# Side-chain changes in an antibody Fv modelled against a Moraxellaceae specificity domain protein

The target is a type I restriction modification DNA specificity domain-containing protein from Moraxellaceae.

Target sequence: MQLKDLAKIFVGLNKKFINQGDTLITVRQLTAQNFTDLGTLEIDDNPDSLVAISPEVFTTQQLQVGDVLLVARGFNMRSVIVRAQDMGDIPLVVGVNCFILRAKPNLLLPEVLVSLLNSEYGQAWLATHNRATVTATISVGRLKKWQIDVPSQENQQKLADFFWQNIATLQALNQLMQQHQRTASAVFHTLMPQGSHHDQ

Starting heavy and light chains, each numbered sequentially from its first residue: VH: EVQLVESGGGLVQPGRSLRLSCAASGFPLSLYKMHWARQVPGKGLEWVSGIKGPGGYTEYADSVKGRFAMSRDNAKNSLYLEMNSLRTEDTALYYCAKLSVILTPNGYYYEVVWGQGTTVTVSS VL: DIQMTQSPSSLSASVGDRVTITCRASQSVRKRLSWYQQKPGKAPKLLINSASRLQSGVPPWFSGSGSGTDFTLTISSLQPEDFATYYCQQRFGGRSTFGQGTKVEIK

Structure prediction before any mutation:
């Protein structure tokens, strides 16, 4: 099946729509800087990412839980999934350098889509089908035509369960590693005193 | 003018059900994150649930999850809270609230608009 | 749910006193912490958002600090209109929890 048959695909917010109109809604505009290597978003409370858009633009651009975001420009075309926990007090949009892929119900799980895009196979396809004269890009039209062998619904569910288990495991391991690094730093400071030769 | 008006409170026996309504005026409620909160007599303020986004994504406090269901009707510009399996500890003044963020030249601030509340009493 | 433990439950103070109210979260909420003031018979008023951001129209003798799990609301010089109940609220991850409140009473 072609990707366009499995998901709605559209472009993120163009800056020309910012501050246009009489009534404006404040949203947080995400960029590739918010994309983690785990396929998830990292969102801070930086006010510099806040923009104001019209209700009409907001209705079409606001992100939903389960949306898959793909960096459409540059050499690192990684993707992330929007989670319920990412949906804080301020609505989210993504910038025009990203595509929003909204998997169609009962055809494709969004976890399978984000896993495919970030897989070695998906990354190889993206690398082969981008064209760079100055900056590597992929067109929405080319992405829509991508032929995908869709797993069975049973295997899609197994992949989705593994996706979430893998994220939870990797986050726990990262927390443990940071804890260990803090311990190692404290040990170093304990064992490397400065200026001790001045204390006779 | 932004207004939120709650209704549907009353006296109800434990184990029974009640539906609260919140009529919004002066803004399209689908554009904003909306909340239910309650204030228990002799105790403090408690967040109950929230609804947001075009899909109407809901979140619930652990104390009400599985018993309460929040929904909205965008055409009637109204919120609802279906309260099932009511307990005496659910006795409270229930508010709906609108959360918005306002950009200013110097940054931003939050605005929370509260309704007047509707009282639910769960007693045998 | 993330538990919010607020201290003290009540305090008595005189006009001009420095008042400190603390709030501790059971896990990190980063800076997604708000402070509210509530007077009897009225809806809560948002004072501080994002741990330290004073909201529009809030007097400058209010300040907030903290990050992660430990947060403080400070009233540097208590005014007659500041006798009220104060609540912290976390809004991390789309859910919310209030602290149990701190009643500030006239001594």
């Amino acid at each position: 099946m072609q990707l366009k048959d499995l998901a709605k695909i559209f472009v993120g917010l163009n800056k020309k729509f910012i501050n246009q109109g009489d009534t404006l809604i404040t949203v947080r505009q995400l960029t590739a800087q918010n994309f983690t290597d785990l396929g998830t978003l990292e969102i801070d409370d930086n006010p510099d990412s806040l923009v104001a858009i019209s209700p009409e633009v907001f209705t079409t651009q606001q992100l939903q839980v389960g949306d898959v975001l793909l960096v459409a420009r540059g050499f690192n075309m990684r993707s992330v999934i929007v989670r319920a926990q990412d949906m804080g007090d301020i609505p989210l949009v993504v910038g025009v350098n990203c595509f929003i892929l909204r998997a169609k119900p009962n055809l494709l799980l969004p976890e399978v889509l984000v896993s495919l895009l970030n897989s070695e196979y998906g990354q190889a396809w993206l690398a082969t089908h981008n064209r760079a004269t100055v900056t590597a890009t992929i067109s929405v039209g080319r992405l829509k035509k991508w032929q995908i062998d869709v797993p069975s619904q049973e295997n899609q569910q197994k992949l989705a369960d593994f996706f979430w288990q893998n994220i939870a495991t990797l986050q726990a391991l990262n927390q443990l590693m940071q804890q260990h690094q803090r311990t190692a730093s404290a040990v170093f400071h304990t064992l490397m005193p400065q200026g001790s030769h001045h204390d006779q | 003018e932004v207004q939120l008006v709650e209704s549907g409170g009353g006296l109800v026996q434990p184990g029974r059900s009640l539906r609260l309504s919140c009529a919004a005026s002066g803004f399209p409620l689908s554009l904003y994150k909306m909340h239910w909160a309650r204030q228990v007599p002799g105790k403090g303020l408690e967040w109950v649930s929230g609804i947001k986004g075009p899909g109407g994504y809901t979140e619930y406090a652990d104390s009400v999850k599985g018993r309460f269901a929040m929904s909205r009707d965008n055409a009637k510009n109204s919120l609802y809270l279906e309260m099932n399996s009511l307990r005496t500890e659910d006795t409270a003044l229930y508010y709906c609230a609108k959360l918005s963020v306002i950009l200013t030249p110097n940054g931003y601030y939050y605005e929370v608009v509260w309704g007047q509340g509707t009282t639910v009493t769960v007693s045998s | 749910d993330i538990q919010m433990t607020q201290s003290p439950s009540s305090l008595s103070a005189s006009v001009g006193d420095r008042v400190t109210i603390t709030c501790r979260a059971s896990q990190s909420v980063r800076k997604r912490l708000s402070w509210y003031q509530q007077k009897p018979g009225k809806a809560p008023k948002l004072l501080i958002n994002s741990a330290s951001r004073l909201q529009s129209g809030v007097p400058p003798w209010f300040s907030g600090s903290g990050s992660g799990t430990d947060f403080t609301l400070t009233i540097s010089s208590l005014q007659p209109e500041d006798f009220a109940t104060y609540y912290c609220q976390q809004r991390f991850g789309g859910r919310s929890t209030f602290g149990q409140g701190t009643k500030v009473e006239i001594k």

All structures and all effects on binding described here are computed predictions, with no measurement behind them.

1. Think of heavy L31V as a predicted downgrade to binding. In the parent, the best design so far, this CDR-H1 leucine lies against a hydrophobic patch formed by target I25, on a strand, and target P55 and F58, in a helix. Valine keeps only I25, and elsewhere the salt bridge between light R32 and target D45 disappears. Valine is one carbon shorter and branches next to the backbone, so it probably lacks the reach to span the patch. The leucine stays.

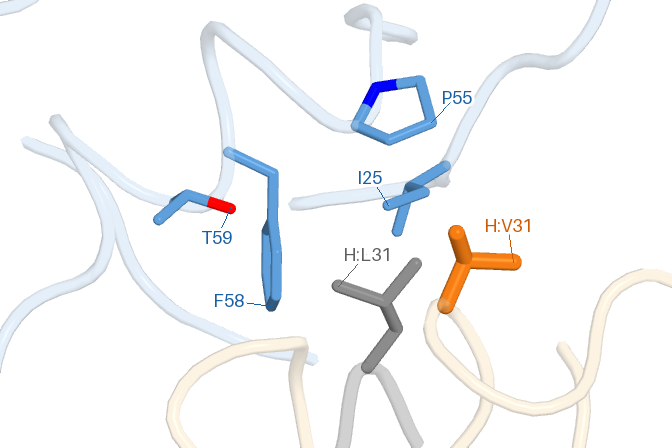
Heavy L31V beside target I25, P55, F58 and T59, with the old side chain gray, the new one orange and target residues blue. These views use one predicted model apiece and draw its polar contacts as dashes; the text counts only contacts that most of the models share.

2. Heavy Y108W is predicted to be unfavorable for binding. The CDR-H3 tyrosine rests on target P47 and L50, nonpolar side chains that suit the face of an aromatic ring. Tryptophan preserves both contacts and extends to target I90, so the contacts do not explain the loss. Touching more of the target is no guarantee of a better fit, and the parent keeps its tyrosine.

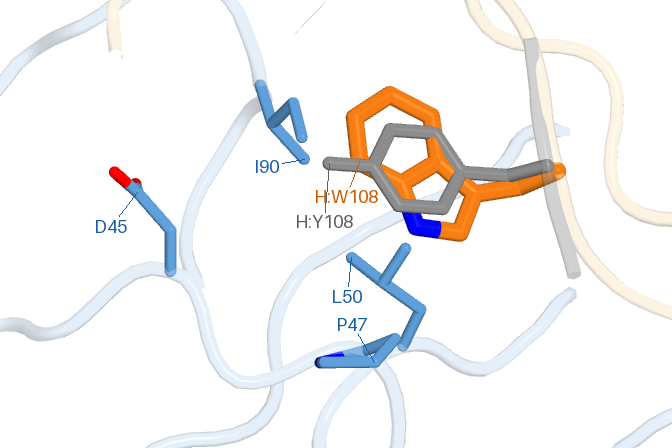
Heavy Y108W with target D45, P47, L50 and I90.

3. The binder with heavy L103F is predicted to underperform the parent by a wide margin. This CDR-H3 leucine nestles against the strand residues T26, L50 and V51 of the target. With phenylalanine, the binder can no longer be placed on the target with confidence, so there are no new contacts to interpret. One plausible reading is that the site fits the shape of leucine closely and cannot accept a larger, rigid ring. The change is dropped.

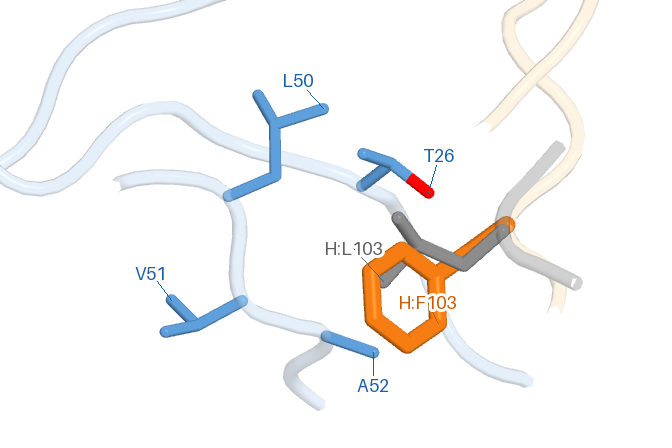
Heavy L103F with target T26, L50, V51 and A52.

4. With heavy K52Q, predicted binding improves. The CDR-H2 lysine lies along target M87 and donates a hydrogen bond to its backbone. Glutamine only grazes target M87 and G88, and the salt bridge from heavy K33 to target D89 is lost as well, so the direct contacts do not account for the gain. The change does remove a positive charge from a binder that also brings heavy K33 and light R91 to this target loop, and a neutral amide may be easier to accommodate there. This design becomes the parent.

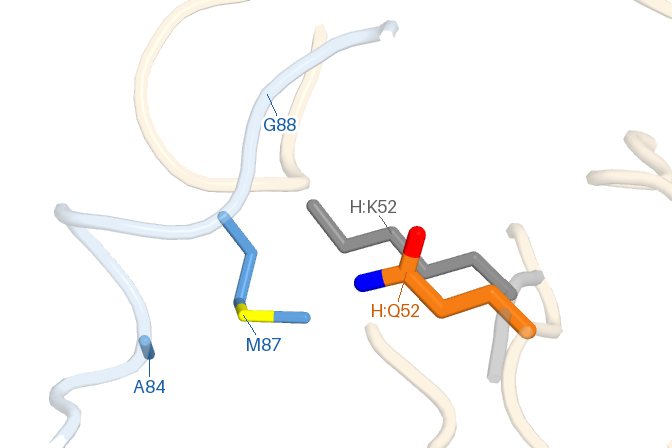
Heavy K52Q with target A84, M87 and G88.

5. Think of light R32K as a neutral change for predicted binding. This CDR-L1 arginine forms a salt bridge with target D45 in the starting design, but in the present parent it merely brushes target I43, D45 and the stretch from Q85 to G88. Lysine retains the charge and makes no consistent contact with the target. The arginine seems to contribute little in this setting, leaving little to lose. The parent is unchanged.

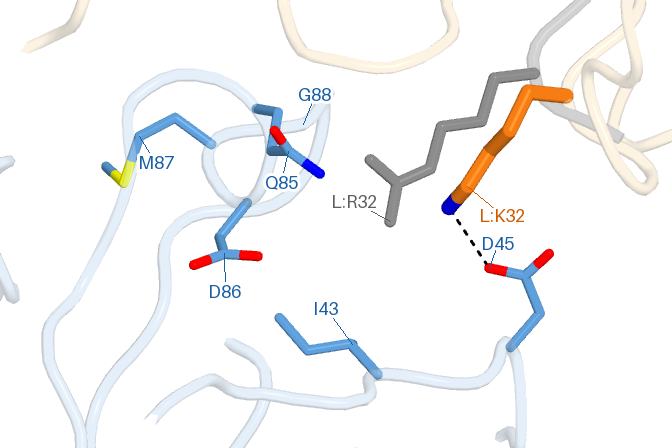
Light R32K with target I43, D45, Q85, D86, M87 and G88.

6. Heavy Y57F is neutral for binding in the prediction. The CDR-H2 tyrosine covers target V65. Phenylalanine does the same and also meets target A84, while elsewhere heavy Y110 gains a hydrogen bond to target D89. These additions bring no net benefit. The hydroxyl at heavy 57 appears dispensable, as would be expected if the ring does the work against a nonpolar surface. The tyrosine is retained.

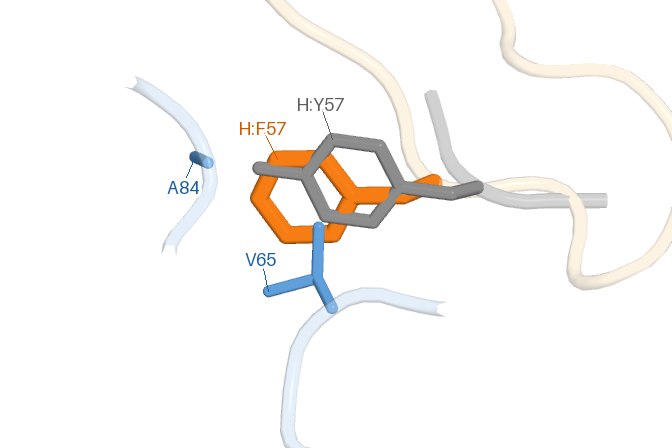
Heavy Y57F with target V65 and A84.

7. The binder with heavy Y110R is expected to underperform the parent. This CDR-H3 tyrosine sits against target D89. Arginine keeps that contact and adds a salt bridge, and heavy Y108 now reaches target I90. However, light R91 already pairs with the same aspartate, and heavy K33 is nearby. Another cation may cost more in repulsion and lost hydration than its salt bridge returns, and the aromatic ring is given up too. The change is not kept.

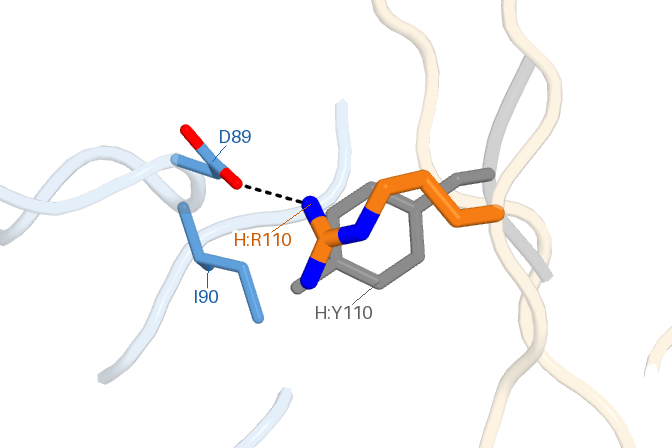
Heavy Y110R with target D89 and I90.

8. With heavy G55Y, predicted binding holds steady. The glycine, in CDR-H2, makes only glancing contact with Q64 in a target loop. Tyrosine lays a full side chain against that glutamine. There is evidently room for a ring, but covering a flexible polar residue seems to earn little. The glycine remains.

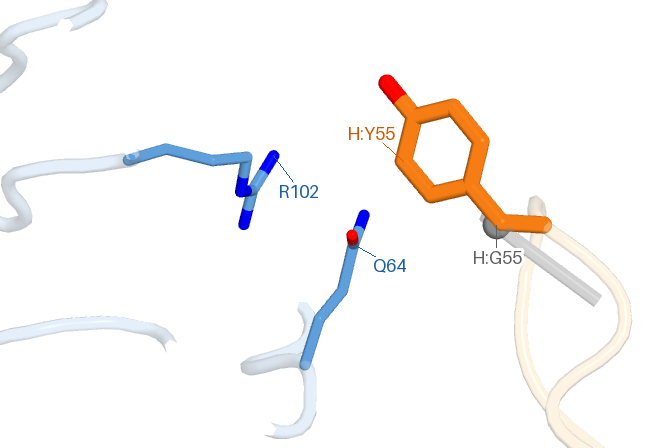
Heavy G55Y with target Q64 and R102.

9. Think of heavy Y110F as leaving predicted binding about where it is. Phenylalanine stays against target D89, as the tyrosine does, and adds target I90. Elsewhere, heavy Y57 picks up target A84 and heavy Y108 picks up target I90, while heavy V101 loses its backbone hydrogen bond to target T26 and heavy L103 slips off target V51. These shifts may simply cancel. Taken with step 7, the result suggests that an uncharged ring matters more here than the hydroxyl. The parent keeps tyrosine.

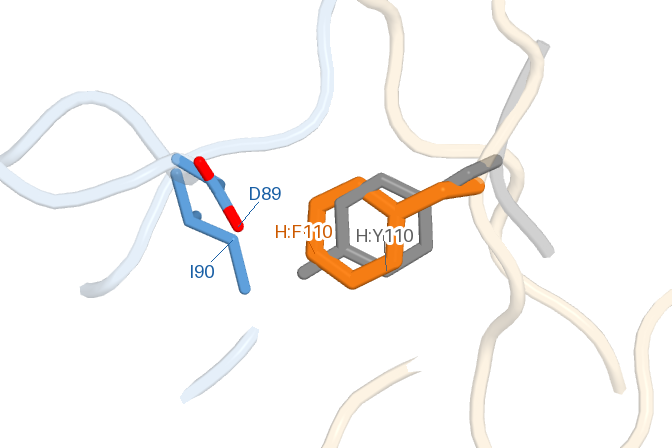
Heavy Y110F with target D89 and I90.

10. Light R91S is predicted to be favorable for binding. The CDR-L3 arginine presses against target D89 and forms a salt bridge with it. Serine offers a hydrogen bond instead, and the other partners of the aspartate rearrange: heavy K33 recovers its salt bridge and heavy Y110 gains a hydrogen bond. Removing the bulky cation probably lets a single lysine and neutral hydroxyls share the carboxylate with less crowding, a reading consistent with step 7. The design carrying heavy K52Q and light R91S becomes the parent.

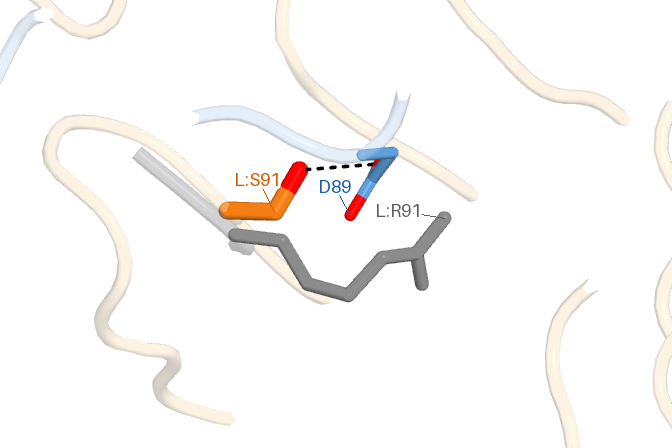
Light R91S with target D89.

11. The binder with heavy L31T falls short of the parent in predicted binding. Threonine keeps the leucine's contacts with target I25 and F58 but misses P55. It resembles valine in size and branching, and it also brings a hydroxyl to a nonpolar surface. Both replacements lose the target proline, which supports the inference that this patch needs the length of leucine. The change is set aside.

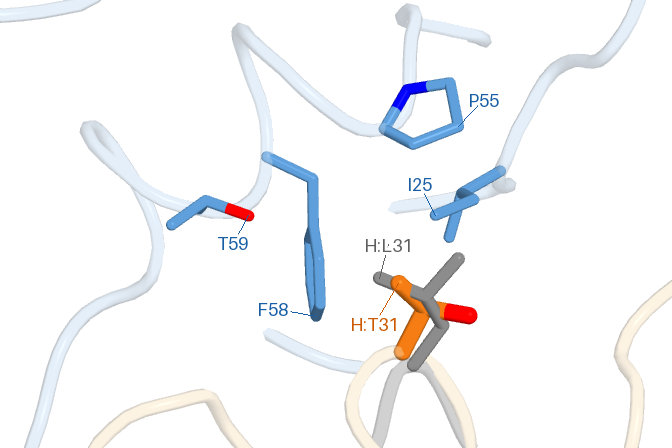
Heavy L31T with target I25, P55, F58 and T59.

12. With heavy G55Q, modelled binding stays about the same. Where glycine scarcely meets target Q64, glutamine lies against it and forms a hydrogen bond, although heavy L103 loses contact with target T26. A bond between two amides often does little more than replace their bonds to water. Since neither a ring nor an amide helps, heavy 55 looks tolerant but peripheral, and it stays glycine.

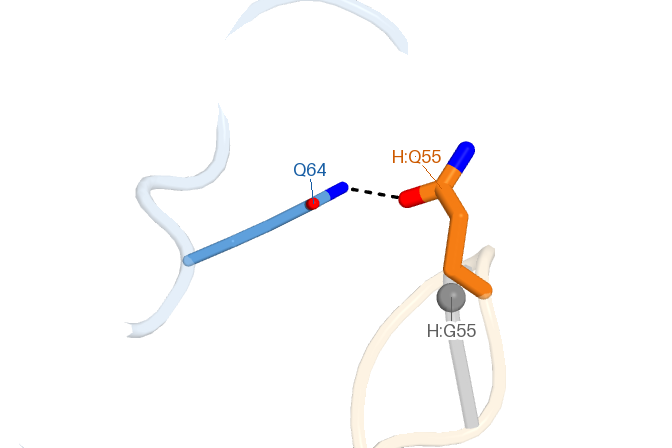
Heavy G55Q with target Q64.

13. Think of heavy L103P as a step down in predicted binding. The leucine's contacts with target T26, L50 and V51 shrink to a faint touch on T26, and heavy Y108 loses target P47. Proline is short and restricts the backbone, so it probably leaves the site unfilled and may reshape CDR-H3. Alongside step 3, this suggests that the site selects for size and shape as well as nonpolar character. The leucine is kept.

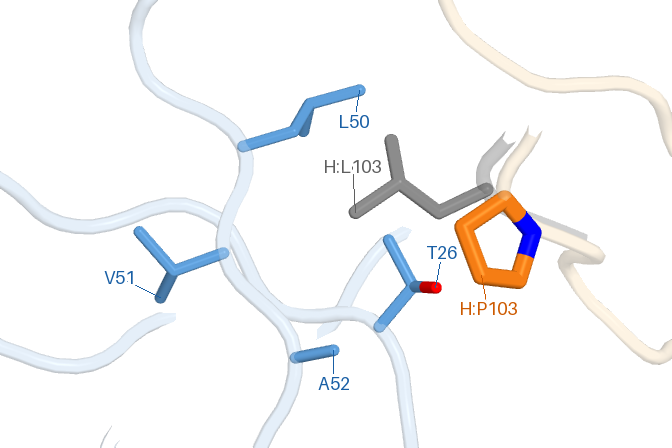
Heavy L103P with target T26, L50, V51 and A52.

14. Heavy Y57I is unfavorable for binding in the model. Isoleucine maintains the tyrosine's contact with target V65 and adds target Q64, but heavy L31 loses target F58. Because phenylalanine is tolerated here, the missing ring is a likelier cause than the missing hydroxyl. A branched side chain may seat the heavy chain differently, at the expense of the patch around heavy L31. The parent stands.

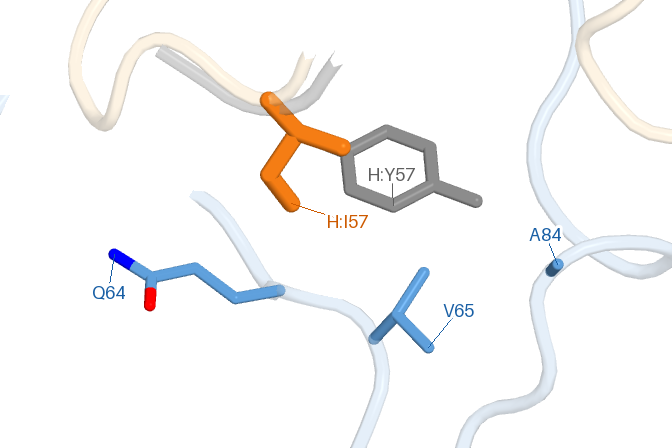
Heavy Y57I with target Q64, V65 and A84.

The best design overall carries heavy K52Q / light R91S. It is predicted to bind far better than the starting design, although its modelled interface is only moderately certain.

Final heavy and light chains: VH: EVQLVESGGGLVQPGRSLRLSCAASGFPLSLYKMHWARQVPGKGLEWVSGIQGPGGYTEYADSVKGRFAMSRDNAKNSLYLEMNSLRTEDTALYYCAKLSVILTPNGYYYEVVWGQGTTVTVSS VL: DIQMTQSPSSLSASVGDRVTITCRASQSVRKRLSWYQQKPGKAPKLLINSASRLQSGVPPWFSGSGSGTDFTLTISSLQPEDFATYYCQQSFGGRSTFGQGTKVEIK

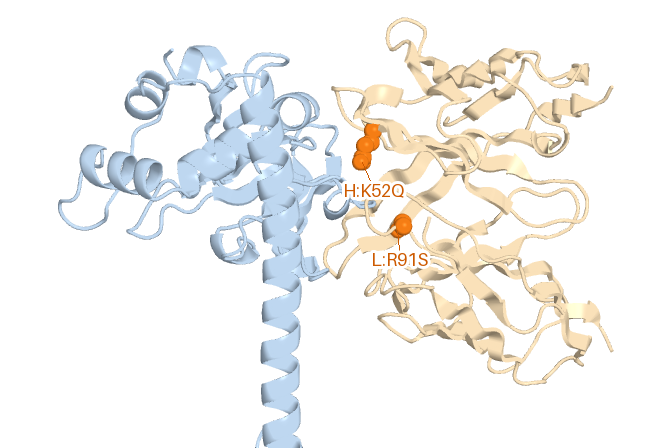
The whole final complex, with the target pale blue, the binder pale orange and the side chains that differ from the start as orange spheres.

On the nonpolar surfaces of this target, the predictions favor closely matched side chains. Leucine at heavy 31 spans target I25, P55 and F58, and leucine at heavy 103 fits target T26, L50 and V51. Tyrosine is preferred to tryptophan at heavy 108, against target P47, L50 and I90, and either tyrosine or phenylalanine serves at heavy 57, over target V65.

Around target D89, the predictions favor one positive charge among neutral partners. Heavy K33 supplies the salt bridge, light S91 and heavy Y110 supply hydrogen bonds, and glutamine is preferred to lysine at heavy 52. The final model also has heavy V101 bonded through its backbone to target T26 and light R30 paired with target E42, but neither these positions nor heavy 33 is varied, so their importance is untested.

The predictions argue against shortening either leucine, placing a ring at heavy 103, replacing the ring at heavy 57 with a branched side chain, and crowding arginines around target D89. Extra contact with target Q64 from heavy 55 is tolerated but brings no predicted gain.